The target is the bromodomain of human histone acetyltransferase KAT2B.

Target sequence: RDPDQLYSTLKSILQQVKSHQSAWPFMEPVKRTEAPGYYEVIRFPMDLKTMSERLKNRYYVSKKLFMADLQRVFTNCKEYNPPESEYYKCANILEKFFFSKIKEA

Starting binder sequence: MSEEMKKRVVENNINNIREELEDLRETDKPKERKMSVEDVGMHLKMVEKYNPKIFEDKRVRRLAKEAEKTGDPKVLEELAKILEELAQ

Folding the sequences together gives this model.
């Protein structure tokens, strides 16, 4: 297992996720002013900016750790938002896209 | 897709270019530099897809071509500034 190859693979996947048209709800930590009560419901927040920082700091020493964080982004969204919301729909679309990319790696 | 969502996608991809610019300034590894240049290209395609008028600007077309060819951080900085201005 090559740590630089793992980093390169995960960076490629993350940047593709971040460029996706459905990624916009997840690009930064949720702001309290935009989602009152969010941090009282969601105990383990995660977002794509935080993941980019973790990747840069080499926190993701396995594909499993990376998948856990990205899955958290989607699970949090589905827990907080109703299924008919645009945010929930974006989470479903982006999750599907992510699974297709991680499978190829 | 609403015009507000398109603006958000464009802004996000411009910010992603800024992130790749910082990565290019921080690494000497040829493979990582190549990846950042390729990622910039991907983000530029998303900017063009959702705001094609930005790419009617001759400066944008010239700088995008030069950035892909050289990976020069100075070129990327100038490009990012113009993209941010035009995306407002």

All structures here are computed models, and the binding outcomes drawn from them are predictions, not measurements.

## Step 1: R18Y

What does R18Y do in the binder's first helix? Predicted affinity decreases. Neither arginine nor tyrosine keeps steady contact with the target, so the cause is unclear. Among the shifts elsewhere, binder E26 loses its salt bridge to target K56. The starting sequence remains the working design.

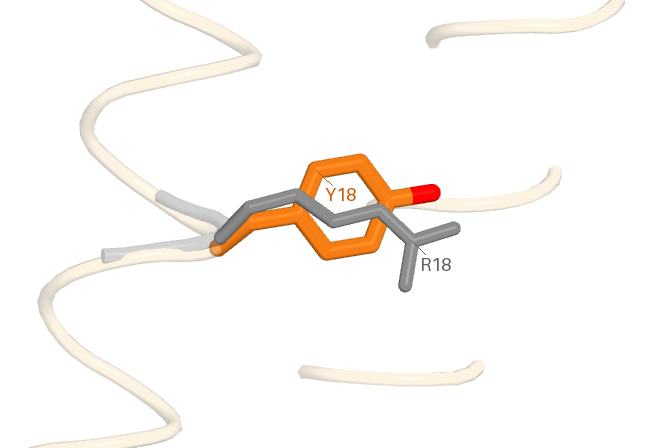
R18Y, with no target residue near enough to draw; close-ups show old side chains in gray, new ones in orange and target residues in blue. Here and below, any dashes link polar atoms that lie close in one sampled model; some don't hold up in repeat predictions, and the text doesn't count them.

## Step 2: M1L and A67F

How does the binder fare with M1L at its tip and A67F in helix 4? The modelled interface deteriorates, and both are dropped. Binder M1 rests against target Q21, which leucine only grazes, while position 67 has no lasting target contact either way. Looser packing or a disturbed fold could be responsible, but the two replacements cannot be separated.

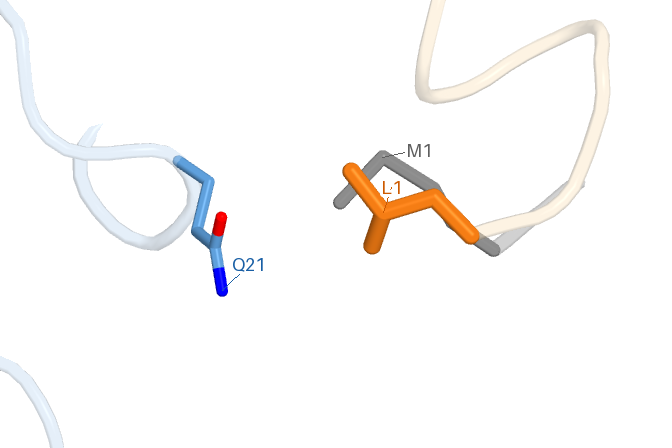
M1L beside target Q21.

## Step 3: D23E

Does it matter if D23E lengthens an acidic side chain in helix 1? Predicted affinity stays about level. Aspartate forms salt bridges with target K11 and K56, and glutamate retains only the one to K56. The link from this position to K11 therefore seems dispensable. The working design keeps D23.

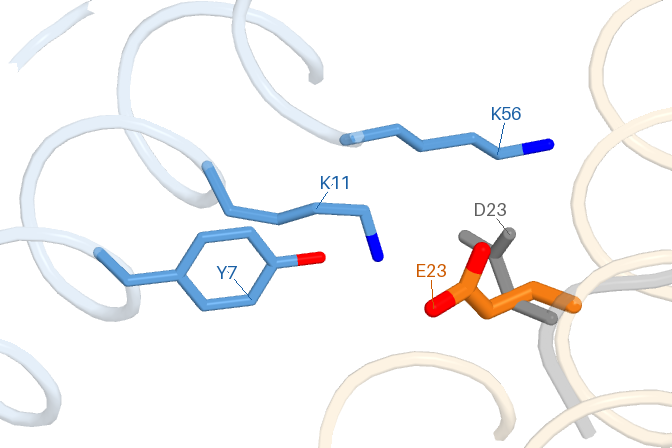
D23E with target Y7, K11 and K56.

## Step 4: N13D

What if N13D turns an amide in helix 1 into an acid? This is predicted to diminish binding sharply. Binder N13 lies against target S19, but with aspartate the binder can no longer be placed reliably. Since the shape hardly changes, the cost may lie in burying a charge or losing a hydrogen bond donor. N13 stays.

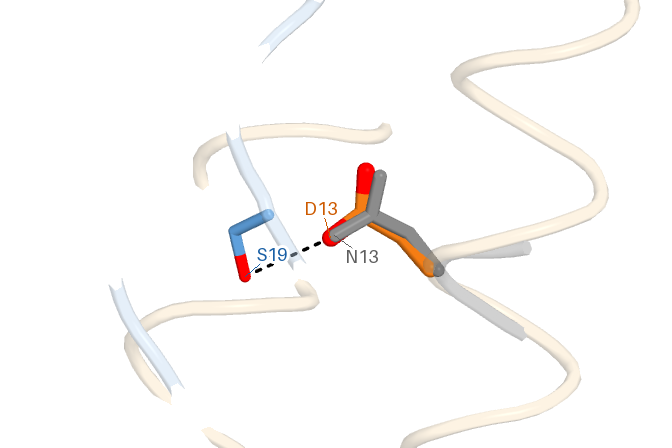
N13D next to target S19.

## Step 5: R8K and I17V

What comes of two conservative replacements in helix 1, R8K and I17V? The modelled interface improves, and both enter the working design. Lysine lies against target W24 as arginine did, and either long side chain can suit an aromatic ring. Binder position 17 makes no steady target contact before or after. The contacts do not explain the gain, and neither replacement can be credited alone.

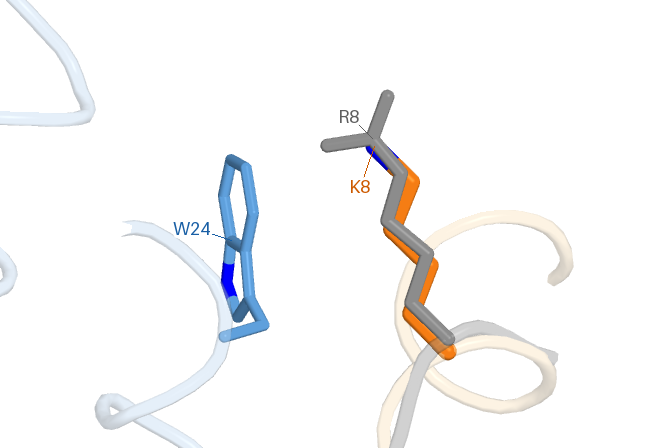
R8K alongside target W24.

## Step 6: E19Q and M46Y

Where does pairing E19Q in helix 1 with M46Y in helix 2 lead? The result is expected to be a much weaker binder, and is set aside. Binder E19 forms a salt bridge with target K18, whereas neutral glutamine merely brushes target K56. Tyrosine keeps methionine's contact with target S19 and also reaches H20. The lost charge pair, the bulkier ring or both may be to blame.

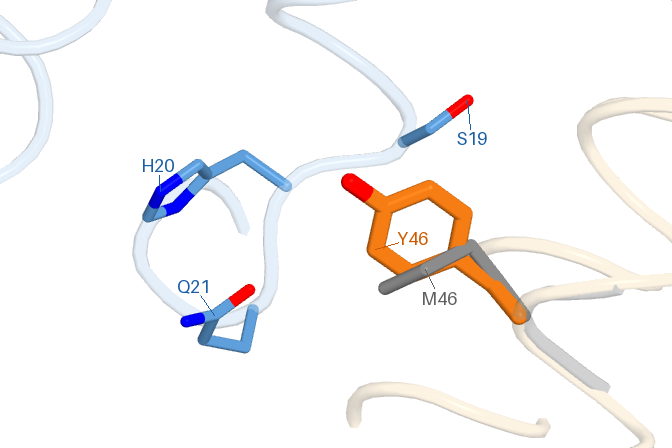
M46Y with target S19, H20 and Q21.

## Step 7: V47I

What does one extra carbon do, with V47I in helix 2? Predicted affinity increases, and I47 is carried forward. Neither side chain consistently touches the target. Isoleucine might fill space within the binder and steady the helix, though the contacts offer no explanation.

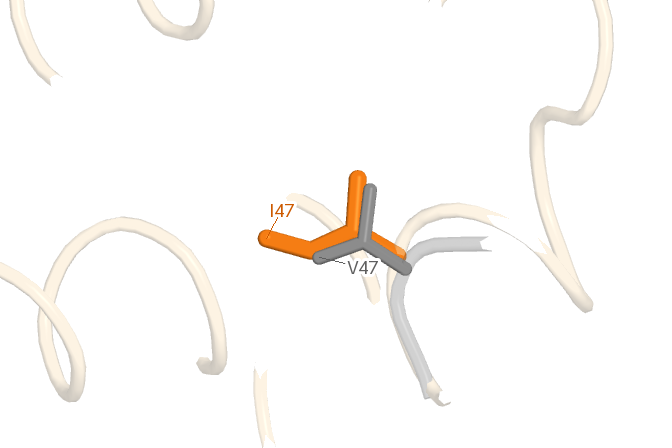
V47I, with no target residue close enough to show.

## Step 8: M42D

How does helix 2 respond to M42D? The modelled interface deteriorates badly, so M42 is retained. Methionine spreads across target Q15, Q16 and S19, while the short aspartate scarcely reaches Q15. Binder E20 also loses its hydrogen bond to Q15. Although this target patch is polar, it seems to favor a long side chain that can cover it.

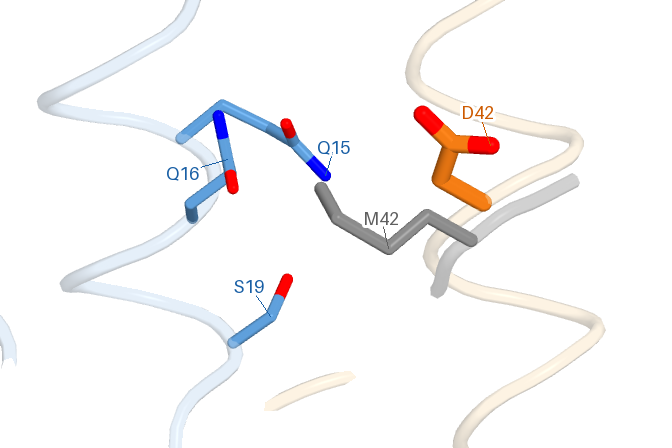
M42D facing target Q15, Q16 and S19.

## Step 9: D39F

What happens when D39F puts an aromatic ring on helix 2? Predicted affinity decreases steeply, and the working design keeps D39. Aspartate sits against target Q15, and phenylalanine extends that contact to K11 and S12. Meanwhile, binder K29 loses its salt bridge to target D4, and binder S36 its hydrogen bond to target K11. In these surroundings, the ring may fit only by shifting its neighbours.

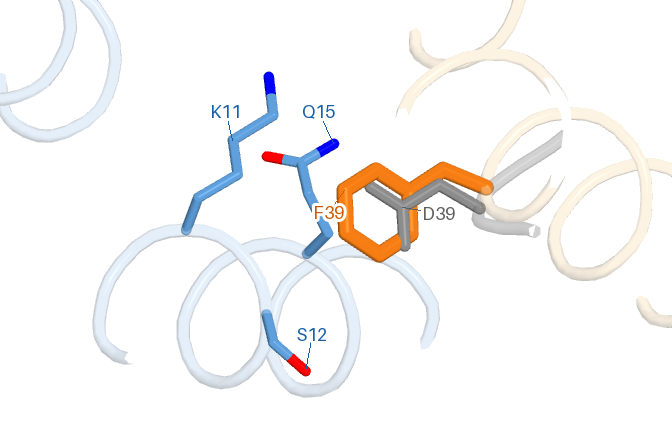
D39F with target K11, S12 and Q15.

## Step 10: D23W

And if D23W brings the largest side chain to helix 1? Predicted binding is essentially unchanged, and D23 stays. Salt bridges to target K11 and K56 give way to packing against those lysines and L55. Lysine has a hydrocarbon stem as well as a charged tip, so nonpolar contact plausibly makes up for the lost charge pairing.

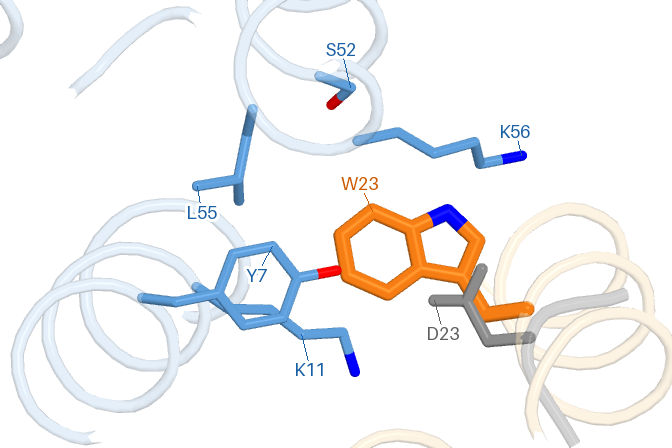
D23W among target Y7, K11, S52, L55 and K56.

## Step 11: M42Q

What about M42Q, which places a polar side chain of similar length in helix 2? It is predicted to diminish binding greatly and is discarded. Glutamine still meets target Q16 and S19 but gives up Q15, and binder E20 again loses its hydrogen bond there. Together with M42D, this suggests that methionine's nonpolar character matters, beyond its reach.

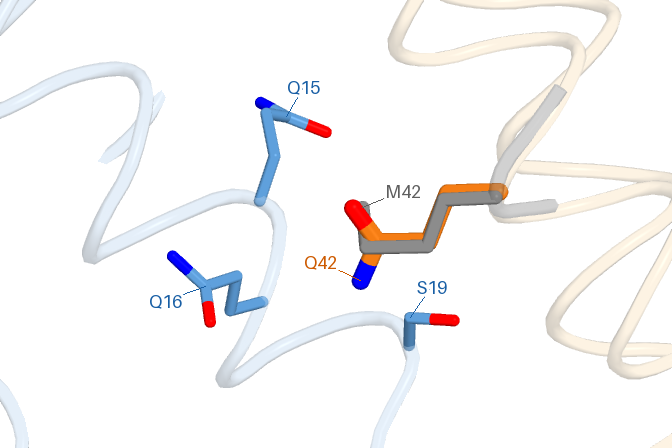
M42Q beside target Q15, Q16 and S19.

## Step 12: E19W

How does helix 1 take E19W? This variant is expected to be a far weaker binder, so E19 remains. Glutamate pairs with target K18, whereas tryptophan leaves the complex without a dependable arrangement. No new contacts can be read, but losing the negative charge is a plausible cause, consistent with step 6.

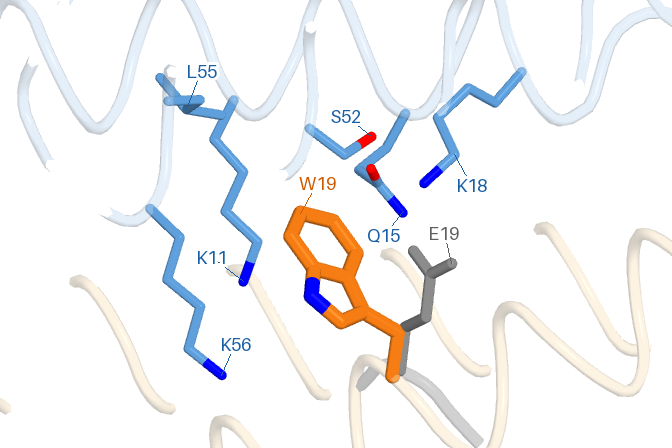
E19W with nearby target residues, including K18, S52 and K56.

## Step 13: M35D

What follows when M35D shortens a side chain in helix 2 and gives it a charge? The replacement is predicted to boost binding and joins the working design. Methionine leans on target S8 and K11, while aspartate makes a hydrogen bond to S8. A small acceptor may suit the serine hydroxyl, although this alone does not show that the bond causes the gain.

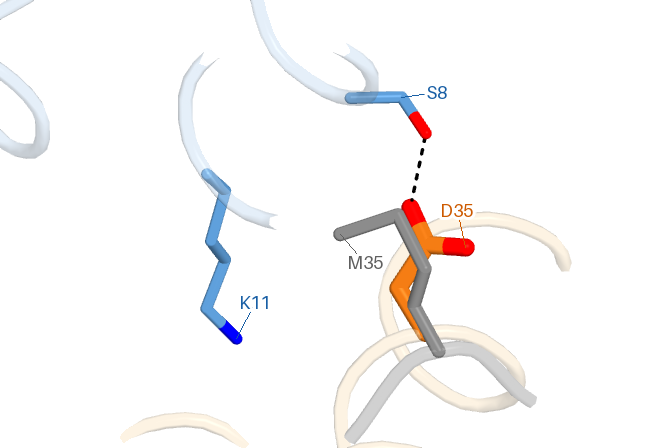
M35D near target S8 and K11.

## Step 14: N12H

What is the effect of N12H in helix 1? The modelled interface deteriorates severely, and N12 is kept. Asparagine nestles against target M27, but with histidine no trustworthy placement of the binder emerges. The ring may be too large for this spot, though there are no contacts to confirm it.

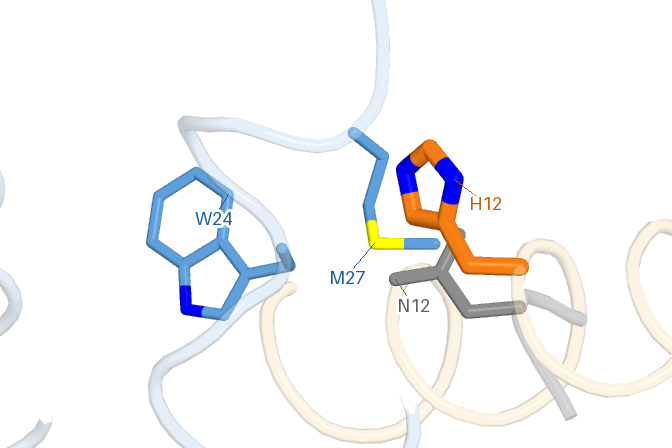
N12H by target W24 and M27.

## Step 15: D35Q

Does D35Q, a longer and neutral option in helix 2, make a difference? Predicted affinity holds roughly steady, and D35 stays. The hydrogen bond to target S8 is exchanged for packing against target K11 and S12. Neither that bond nor the charge seems essential, so polarity may be what favors both residues over methionine.

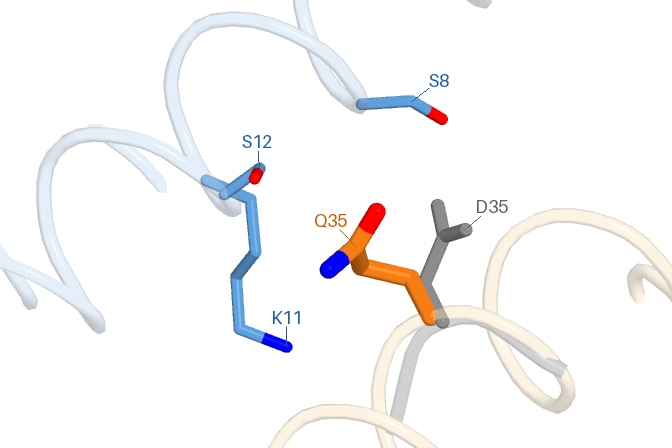
D35Q with target S8, K11 and S12.

## Step 16: D39F

What does D39F do now that helix 2 carries D35? Predicted affinity increases, and F39 is adopted. Aspartate here has a salt bridge to target K11 and touches Q15, while the ring covers K11, S12 and Q15. Binder H43 gains a hydrogen bond to target S19. Binder S36 again loses its bond to K11, but this time binder K29 keeps its bridge to target D4.

Only M35D distinguishes this from step 9. Positions 35 and 39 lie a helical turn apart, so the smaller neighbour may leave room for the ring.

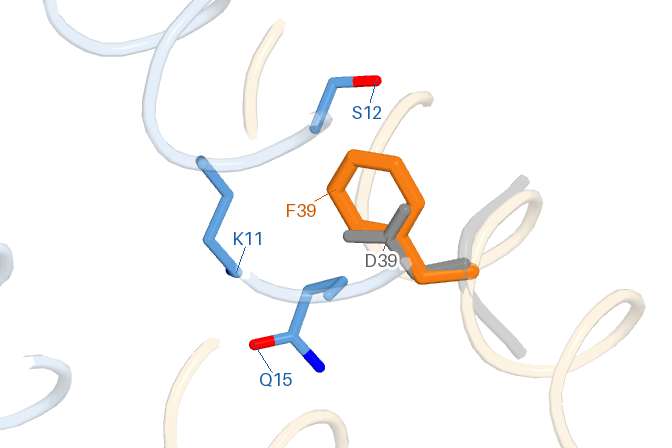
D39F against target K11, S12 and Q15.

## Step 17: N13S and E19W

How do N13S and E19W behave together in helix 1? Predicted affinity decreases drastically, and neither is kept. In the working design, binder N13 hydrogen bonds to both the backbone and side chain of target S19, and binder E19 pairs with target K18. The variant has no reliable bound arrangement. E19W had that effect alone in step 12, so serine's share is unknown.

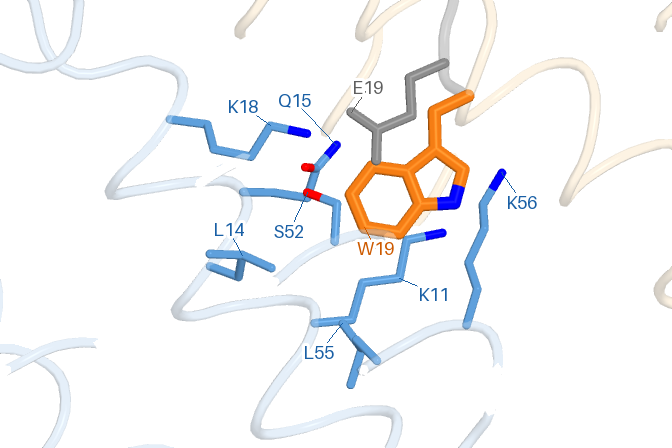
E19W amid target residues including Q15, K18, L55 and K56.

## What the target favors

The best design overall comes from step 16 and carries R8K, I17V, M35D, D39F and V47I. It is expected to be a much stronger binder than the starting design, and its interface is modelled with confidence.

Final binder sequence: MSEEMKKKVVENNINNVREELEDLRETDKPKERKDSVEFVGMHLKMIEKYNPKIFEDKRVRRLAKEAEKTGDPKVLEELAKILEELAQ

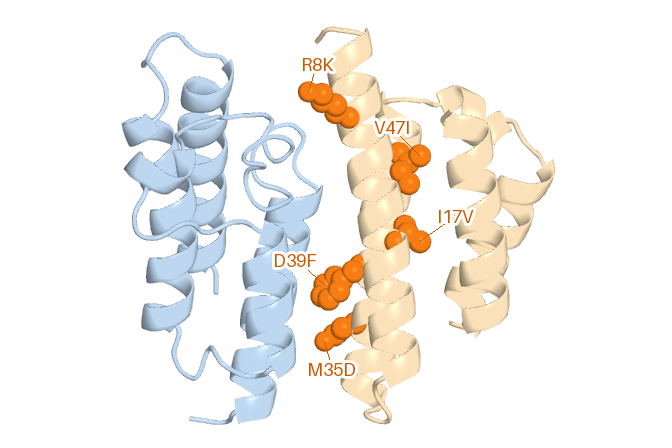
The final complex, with the target in pale blue, the binder in pale orange and side chains that differ from the start as orange spheres.

On binder helix 1, the predictions favor small neutral amides at positions 12 and 13, against target M27 and S19, and glutamate at 19, paired with target K18. Binder E20 and E26 add salt bridges to target K11 and K56, though neither is varied here. Position 23 is tolerant, accepting either acid or tryptophan.

On helix 2, they favor nonpolar cover for the target surface around Q15: methionine at 42, and phenylalanine at 39 when position 35 holds the small, polar aspartate. Isoleucine at 47 helps without steady target contact, while K8 and V17 are supported only as a pair.

The predictions argue against histidine at binder position 12, aspartate at 13, tryptophan at 19, aspartate or glutamine at 42, and F39 alongside M35.